Design review of a minibinder against a Rhodococcus stress protein

The target is a stress protein from Rhodococcus sp. LB1. Its site combines an exposed strand edge with a neighbouring pocket between sheet and helices.

Target sequence: MIRHVFAWKVVDSRDGGKVIDMLTAFSKKVDVVRSFEIGPHTGDPGDNGDPWDGVLITDFDDWQGLETYSHHPAHVELVAELLPLVKERAVIDFVRAEGNGKL

Starting binder, 63 residues: MSEEERFEIEAQRMADEIARWLEEQGLEYTISFFYRDPETGEEIEIPRKDYRNDKGKFYKNPA

Predicted starting complex, target first:
Amino acid sequence: MIRHVFAWKVVDSRDGGKVIDMLTAFSKKVDVVRSFEIGPHTGDPGDNGDPWDGVLITDFDDWQGLETYSHHPAHVELVAELLPLVKERAVIDFVRAEGNGKL
Amino acid sequence: MSEEERFEIEAQRMADEIARWLEEQGLEYTISFFYRDPETGEEIEIPRKDYRNDKGKFYKNPA
């Protein structure tokens, strides 16, 4: 199973809810998305500095599922609308090891 | 230091730390950080070199 982690920082702090809504609606449309979790940053960052504004975590069956996601027409449309709203993004993809702690 | 330069330093550090974690577990992975200038639309990607290229495909996935 492949885990896709997408984190972002918005250009305008007023757009946090819009980005969450866009990504939520998108994640429901793409059937290769096995599961997803999304949310804004909450809580005290402590010693971690300037926190990311939100995170989307998406699971796929394999690398081919992730490739299908990346080229999906709905993803292409989403990216075109999303990029003007965000200034920083992190994209981390990795094989989910069995026996690691639960999310 | 510019915001882009600060991002580059911080993103490289984060990428190195995450890659170390995943490599210690023997996991296949990709890592990208992007900064986009809101005025010009110009973008940089960190790291400038792929960490692991021998176990998976590398596609730029912007989201």
């Amino acid at each position: 199973m492949i885990r896709h982690v997408f984190a972002w920082k918005v250009v305008d702090s007023r757009d946090g809810g819009k980005v969450i809504d866009m990504l939520t609606a998108f994640s429901k449309k793409v059937d290769v998305v096995r599961s997803f979790e999304i949310g804004p940053h909450t809580g005290d960052p402590g010693d971690n500095g300037d926190p990311w504004d939100g995170v989307l975590i998406t699971d796929f069956d394999d690398w081919q599922g992730l490739e299908t996601y990346s080229h999906h027409p709905a993803h292409v449309e989403l990216v075109a609308e999303l990029l003007p709203l965000v200034k920083e993004r992190a994209v981390i993809d990795f094989v989910r090891a069995e026996g690691n702690g639960k999310l | 230091m510019s915001e882009e330069e600060r991002f580059e330093i911080e993103a490289q550090r984060m990428a190195d730390e995450i890659a170390r974690w995943l490599e210690e577990q023997g996991l296949e992975y990709t890592i990208s950080f992007f900064y986009r200038d809101p005025e010009t639309g110009e973008e940089i990607e960190i790291p400038r070199k792929d960490y692991r290229n021998d176990k998976g495909k590398f596609y730029k996935n912007p989201a």

The binder's first strand and the preceding loop pair with target K87 to V95, and its tail reaches the pocket around target F6 and H75. All structures and outcomes here are computed, not measured. Each design modifies the reference, the best binder so far, and its changes carry forward only where stated.

1. Changing L to A at position 22, L to I at 27, P to G at 38 and A to H at 63 ranks far worse. Binder A63 touches target F6 and hydrogen-bonds through its backbone to target H4, Y69 and H75; histidine loses all of this. A22 and G38 also give up target F94 and V11.

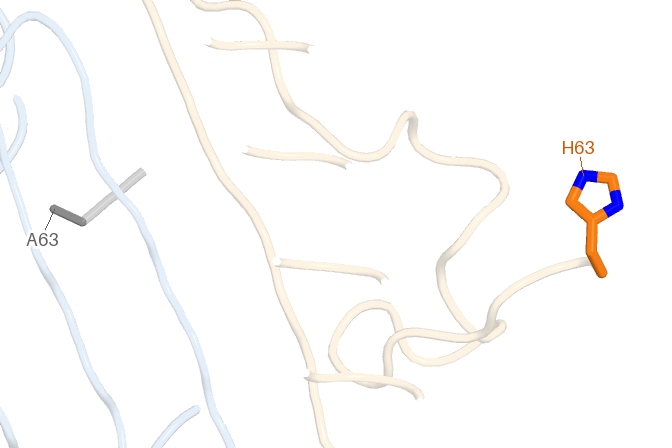
A to H at position 63, with the old binder overlaid on the new pose, old side chain gray and new orange; target residues, otherwise blue, are too distant to draw. Each close-up shows one of several predicted models, with close polar atoms joined by dashes; the text counts only contacts that most of the models share.

2. With F to R at position 7, Y to H at 35, Y to K at 59 and P to Y at 62, the modelled interaction gets weaker. Binder Y62 reaches target L82 and L83, but K59 loses target E67 and R7 only grazes target E88, losses that may outweigh the gain.

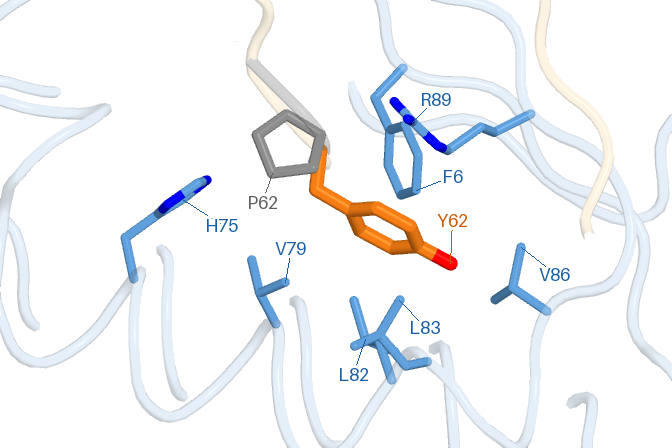
P to Y at position 62, near target V79, L82, L83 and R89.

3. E to D at position 28, Y to W at 35, E to K at 43 and Y to F at 59 leave the ranking about level. Binder D28 keeps the backbone pairing with target V95. The salt bridge to target R89 and hydrogen bond to target E67 disappear, so they seem dispensable or offset by new packing.

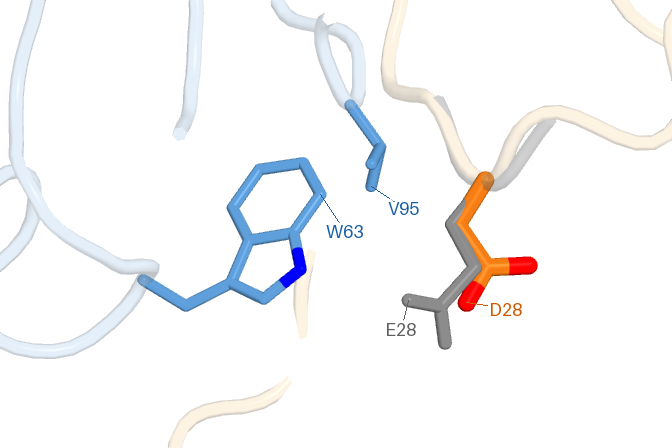
E to D at position 28, beside target W63 and V95.

4. T to L at position 30, S to E at 32, P to R at 62 and A to V at 63 come out far behind in the prediction. The binder cannot be placed reliably. Leucine cannot form threonine's side-chain hydrogen bond to target D93, and glutamate might repel that aspartate.

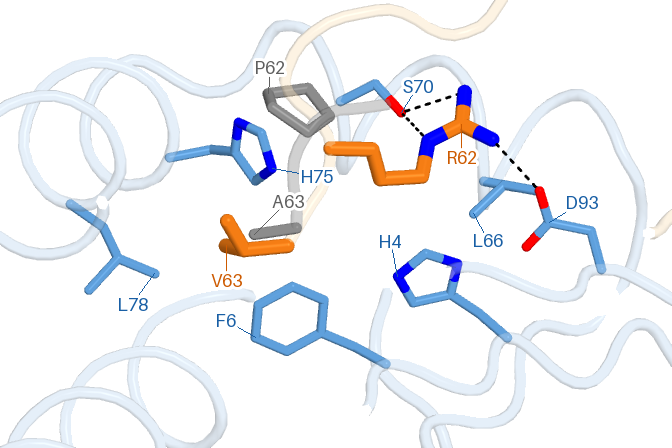
A to V at position 63 and P to R at 62, with target F6, H75 and D93.

5. The design with F to N at position 7, M to I at 14, F to D at 33 and F to W at 34 ranks far worse. Its placement is uncertain. Binder F33 normally rests against target W52 and A90, a nonpolar patch that probably suits a charge poorly.

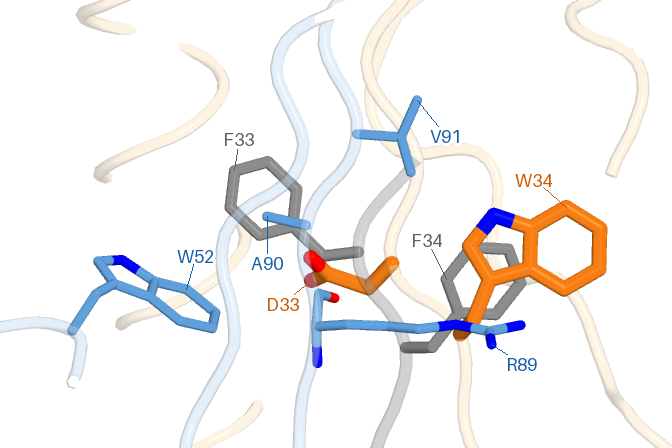
F to W at position 34 and F to D at 33, with target W52, R89, A90 and V91.

6. E to S at position 28, Y to I at 29, R to M at 36 and E to D at 43 make the modelled interaction much weaker. No dependable complex emerges. In the reference, binder Y29 and R36 lie against target F94 and L83; disturbing either could contribute.

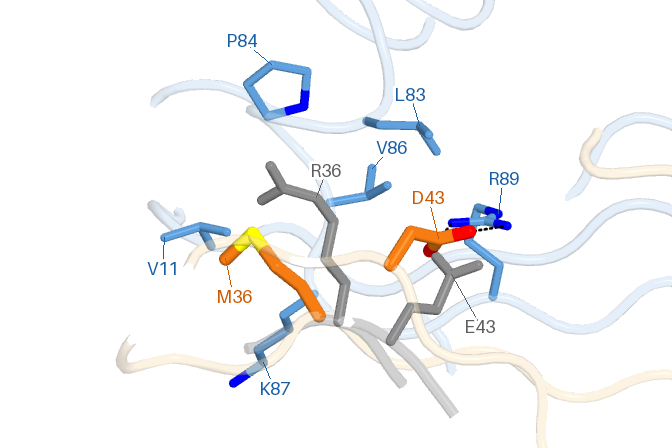
R to M at position 36 and E to D at 43, near target L83, K87 and R89.

7. Changing E to R at position 3, F to R at 7, P to L at 38 and P to L at 62 ranks far worse. Binder R7 gains a salt bridge to target E88, but L62 loses target H75. Elsewhere, packing against target I92, V95 and A97 lapses, suggesting a looser fit.

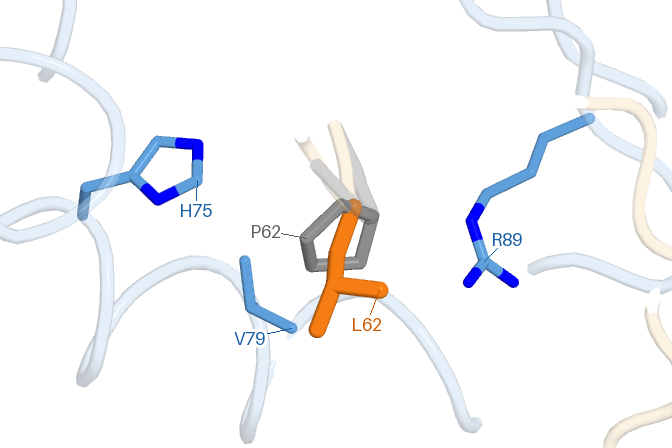
P to L at position 62, with target H75, V79 and R89.

8. S to Q at position 32, D to E at 54, P to R at 62 and A to V at 63 come out ahead in the prediction, and this design becomes the reference. Binder R62 forms a salt bridge with target D93 and a hydrogen bond with target S70. V63 keeps alanine's backbone bonds while reaching the target's hydrophobic L23, L78, V79 and L82. Design 4 shares both tail changes, which points to its L30 or E32 as the liability.

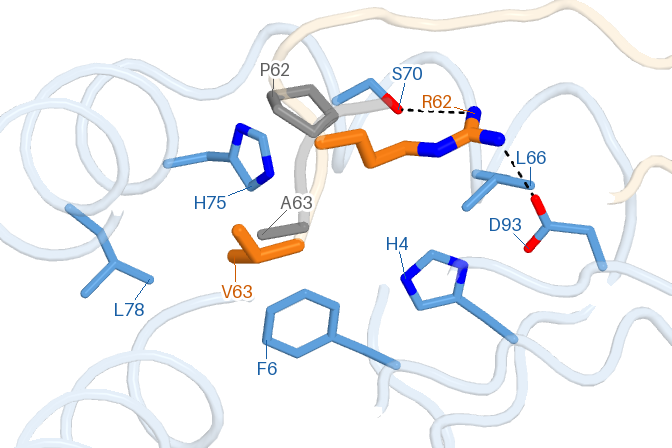
A to V at position 63 and P to R at 62, with target F6, S70, L78 and D93.

9. Y to N at position 29, I to V at 31, F to H at 33 and K to E at 55 rank far worse. The model finds no convincing placement. The reference's Y29, I31 and F33 cover target F94, I92 and W52, and smaller or more polar replacements probably erode that hydrophobic face.

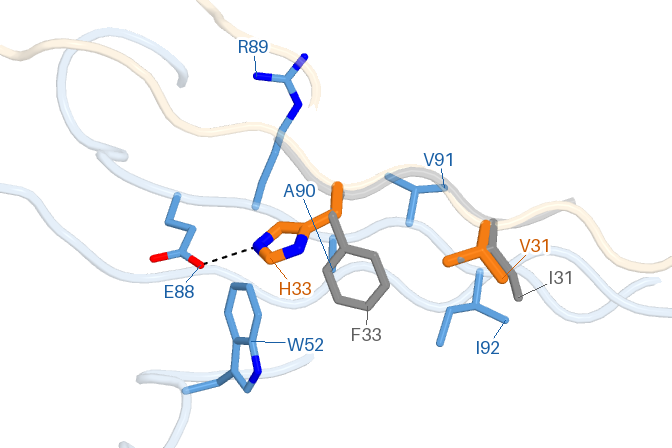
F to H at position 33 and I to V at 31, against target W52, A90 and I92.

10. The modelled interaction gets much weaker with T to L at position 30, F to Y at 34, F to L at 58 and Y to P at 59. Strand pairing survives, but binder positions 30 and 59 lose side-chain hydrogen bonds to target D93 and E67. Contacts around target W63 also rearrange; none of this clearly explains so large a drop.

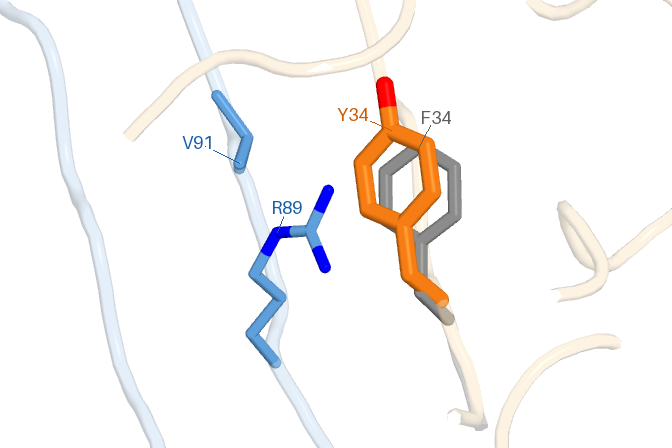
F to Y at position 34, beside target R89 and V91.

11. T to L at position 30, Q to E at 32, E to N at 43 and Y to K at 51 fall far behind in the prediction. As in design 4, a binder carrying L30 and E32 has no reliable placement. Repulsion from target D93 is again plausible, though glutamate is never tested alone.

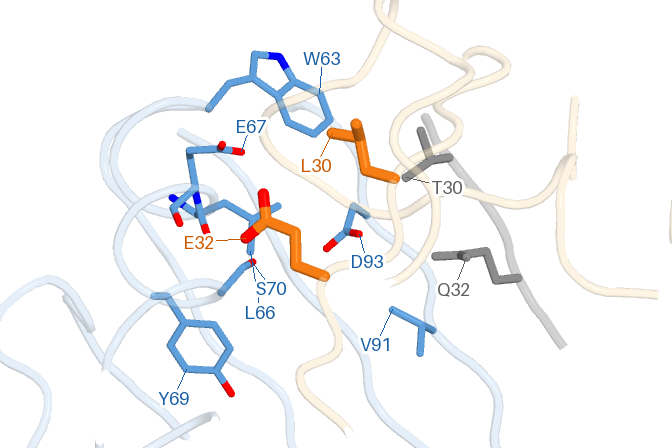
T to L at position 30 and Q to E at 32, overlaid on the reference pose near target W63, V91 and D93.

12. With T to V at position 30, G to S at 56, Y to P at 59 and R to I at 62, the design ranks worse. Target D93 loses both the salt bridge from binder R62 and the side-chain hydrogen bond from T30. Isoleucine only skims the pocket, apparently lacking arginine's reach.

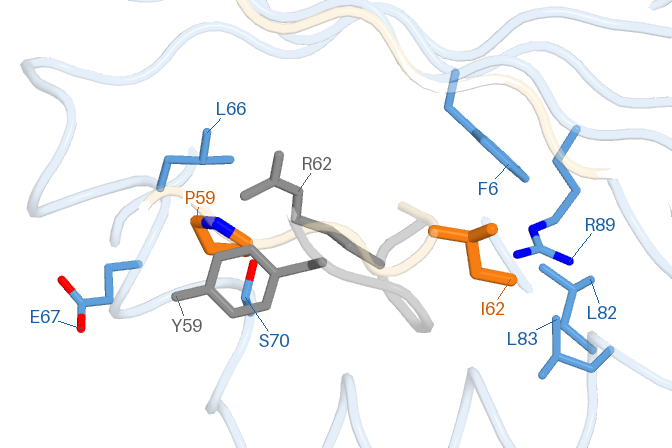
R to I at position 62 and Y to P at 59, with target F6, L66, E67 and S70.

13. I to V at position 18, F to W at 33, N to T at 53 and N to F at 61 greatly weaken the modelled interaction. The original residues touch target I92, W52, W63 and V79, respectively. The new complex is too uncertain to show which change matters.

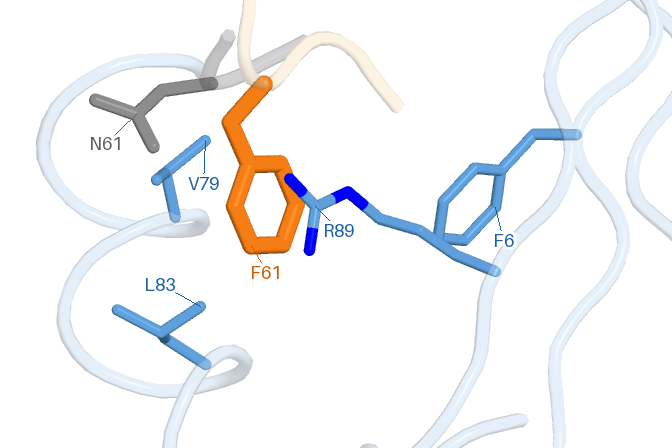
N to F at position 61, near target F6, V79, L83 and R89.

14. Changing I to Y at position 18, E to S at 28, I to L at 31 and R to H at 62 ranks far worse. Binder H62 hydrogen-bonds to target H4 and S70 but, shorter and mostly uncharged, makes no salt bridge with target D93. The binder's helix also loses contact with target I92 and F94, another possible cause.

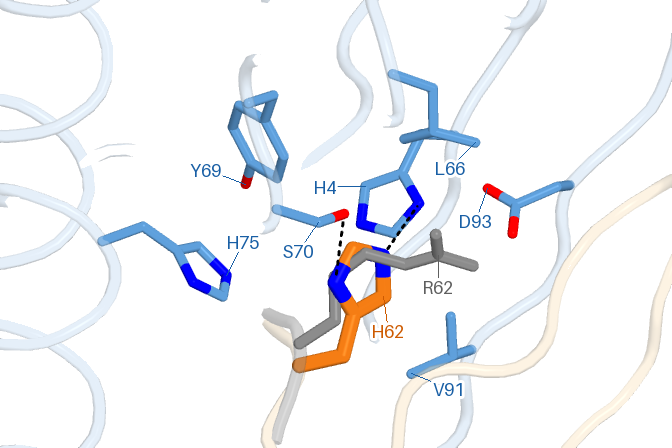
R to H at position 62, among target H4, Y69, S70 and D93.

15. E to V at position 43, P to A at 47, G to V at 56 and Y to P at 59 rank better, and all carry into the new reference. Binder V56 lies against target W63 and E67, a plausible gain over glycine, while P59 stays against target S70 and H71. The improvement comes despite losing binder E43's salt bridge to target R89 and T30's side-chain bond to target D93. P59 also appears in designs 10 and 12, so it guarantees no benefit.

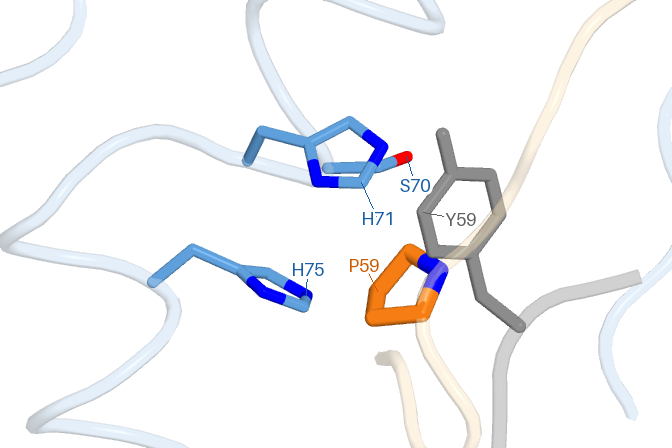
Y to P at position 59, with the old binder overlaid on the new pose beside target S70, H71 and H75.

16. The prediction is essentially unchanged by W to F at position 21, L to F at 22, T to L at 30 and V to A at 56. Binder F22 adds contact with target I92, while A56 loses target W63. L30 is tolerated here, perhaps because threonine's side-chain bond to target D93 is already absent.

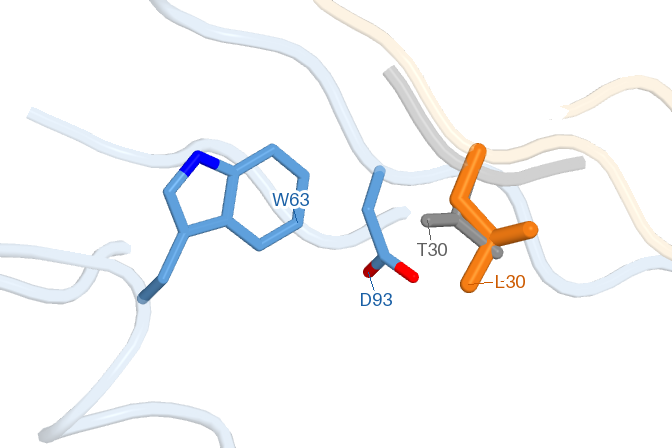
T to L at position 30, with target W63 and D93.

17. F to N at position 7, R to V at 52, K to R at 57 and R to H at 62 come out far behind in the prediction. Histidine again forfeits the salt bridge to target D93. Binder N7 loses target W52 and E88, and R57 loses backbone bonds to target E67 and H71, so the cost may be shared.

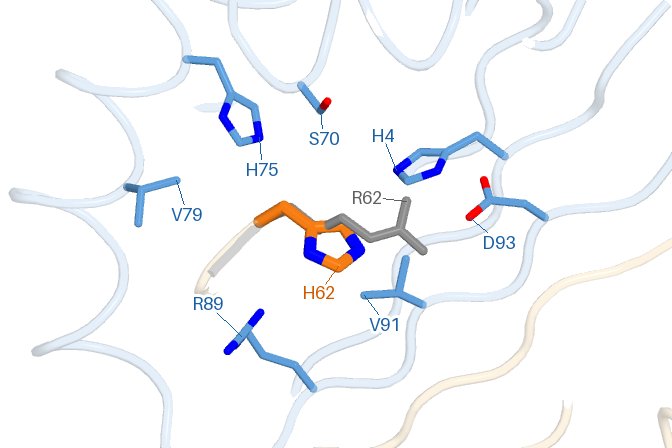
R to H at position 62, near target R89, V91 and D93.

18. With I to W at position 18, Q to Y at 32, P to Y at 59 and V to Q at 63, the modelled interaction gets much weaker. The binder shifts, and its Y59 and Q63 disengage from the target. Glutamine, like histidine in design 1, may be too large and polar for the pocket.

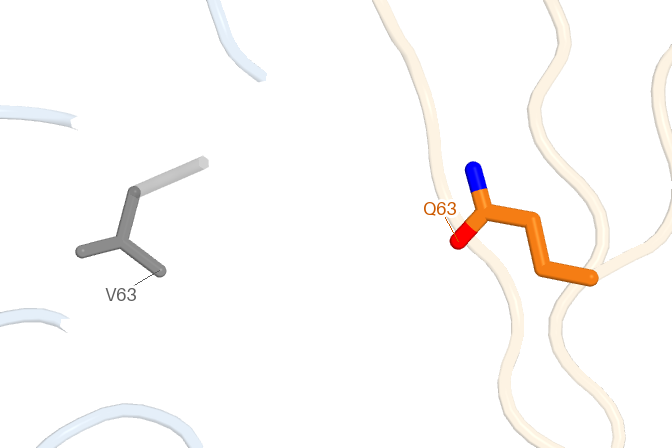
V to Q at position 63, with the old binder overlaid on the new pose and no target residue near enough to draw.

Design 15 is the best overall and ranks far better than the start, with a confidently predicted interface. It combines the changes of designs 8 and 15.

Final binder: MSEEERFEIEAQRMADEIARWLEEQGLEYTIQFFYRDPETGEVIEIARKDYRNEKVKFPKNRV

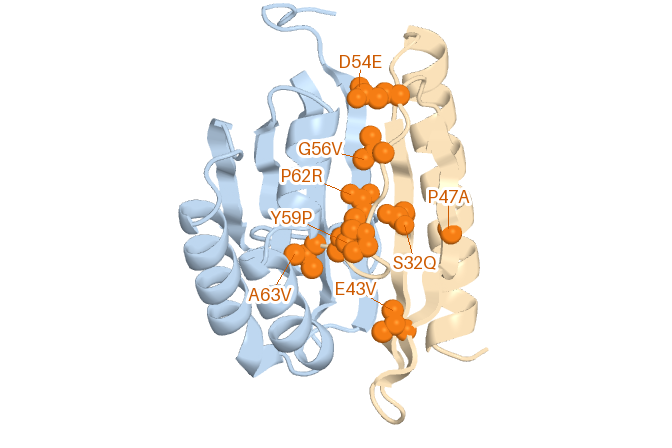
The final complex, with the target pale blue, the binder pale orange and side chains that differ from the start as orange spheres.

Because changes always come in groups, preferences at single positions are inferences. The predictions favor a binder strand paired along target K87 to V95, backed by a hydrophobic face: aromatic F7, Y29 and F33 and aliphatic I18 and I31 over target W52, A90, I92 and F94, with leucine or phenylalanine at binder position 22. In the tail, they favor arginine at 62 to reach target D93, and a small hydrophobic residue, preferably valine, at 63, with its backbone bonded to target H4, Y69 and H75. Valine at binder position 56 may help by covering target W63, while position 43 need not be acidic.

They disfavor polar replacements on the hydrophobic face, larger polar residues at binder position 63, loss of arginine at 62, and glutamate at 32, at least alongside leucine at 30.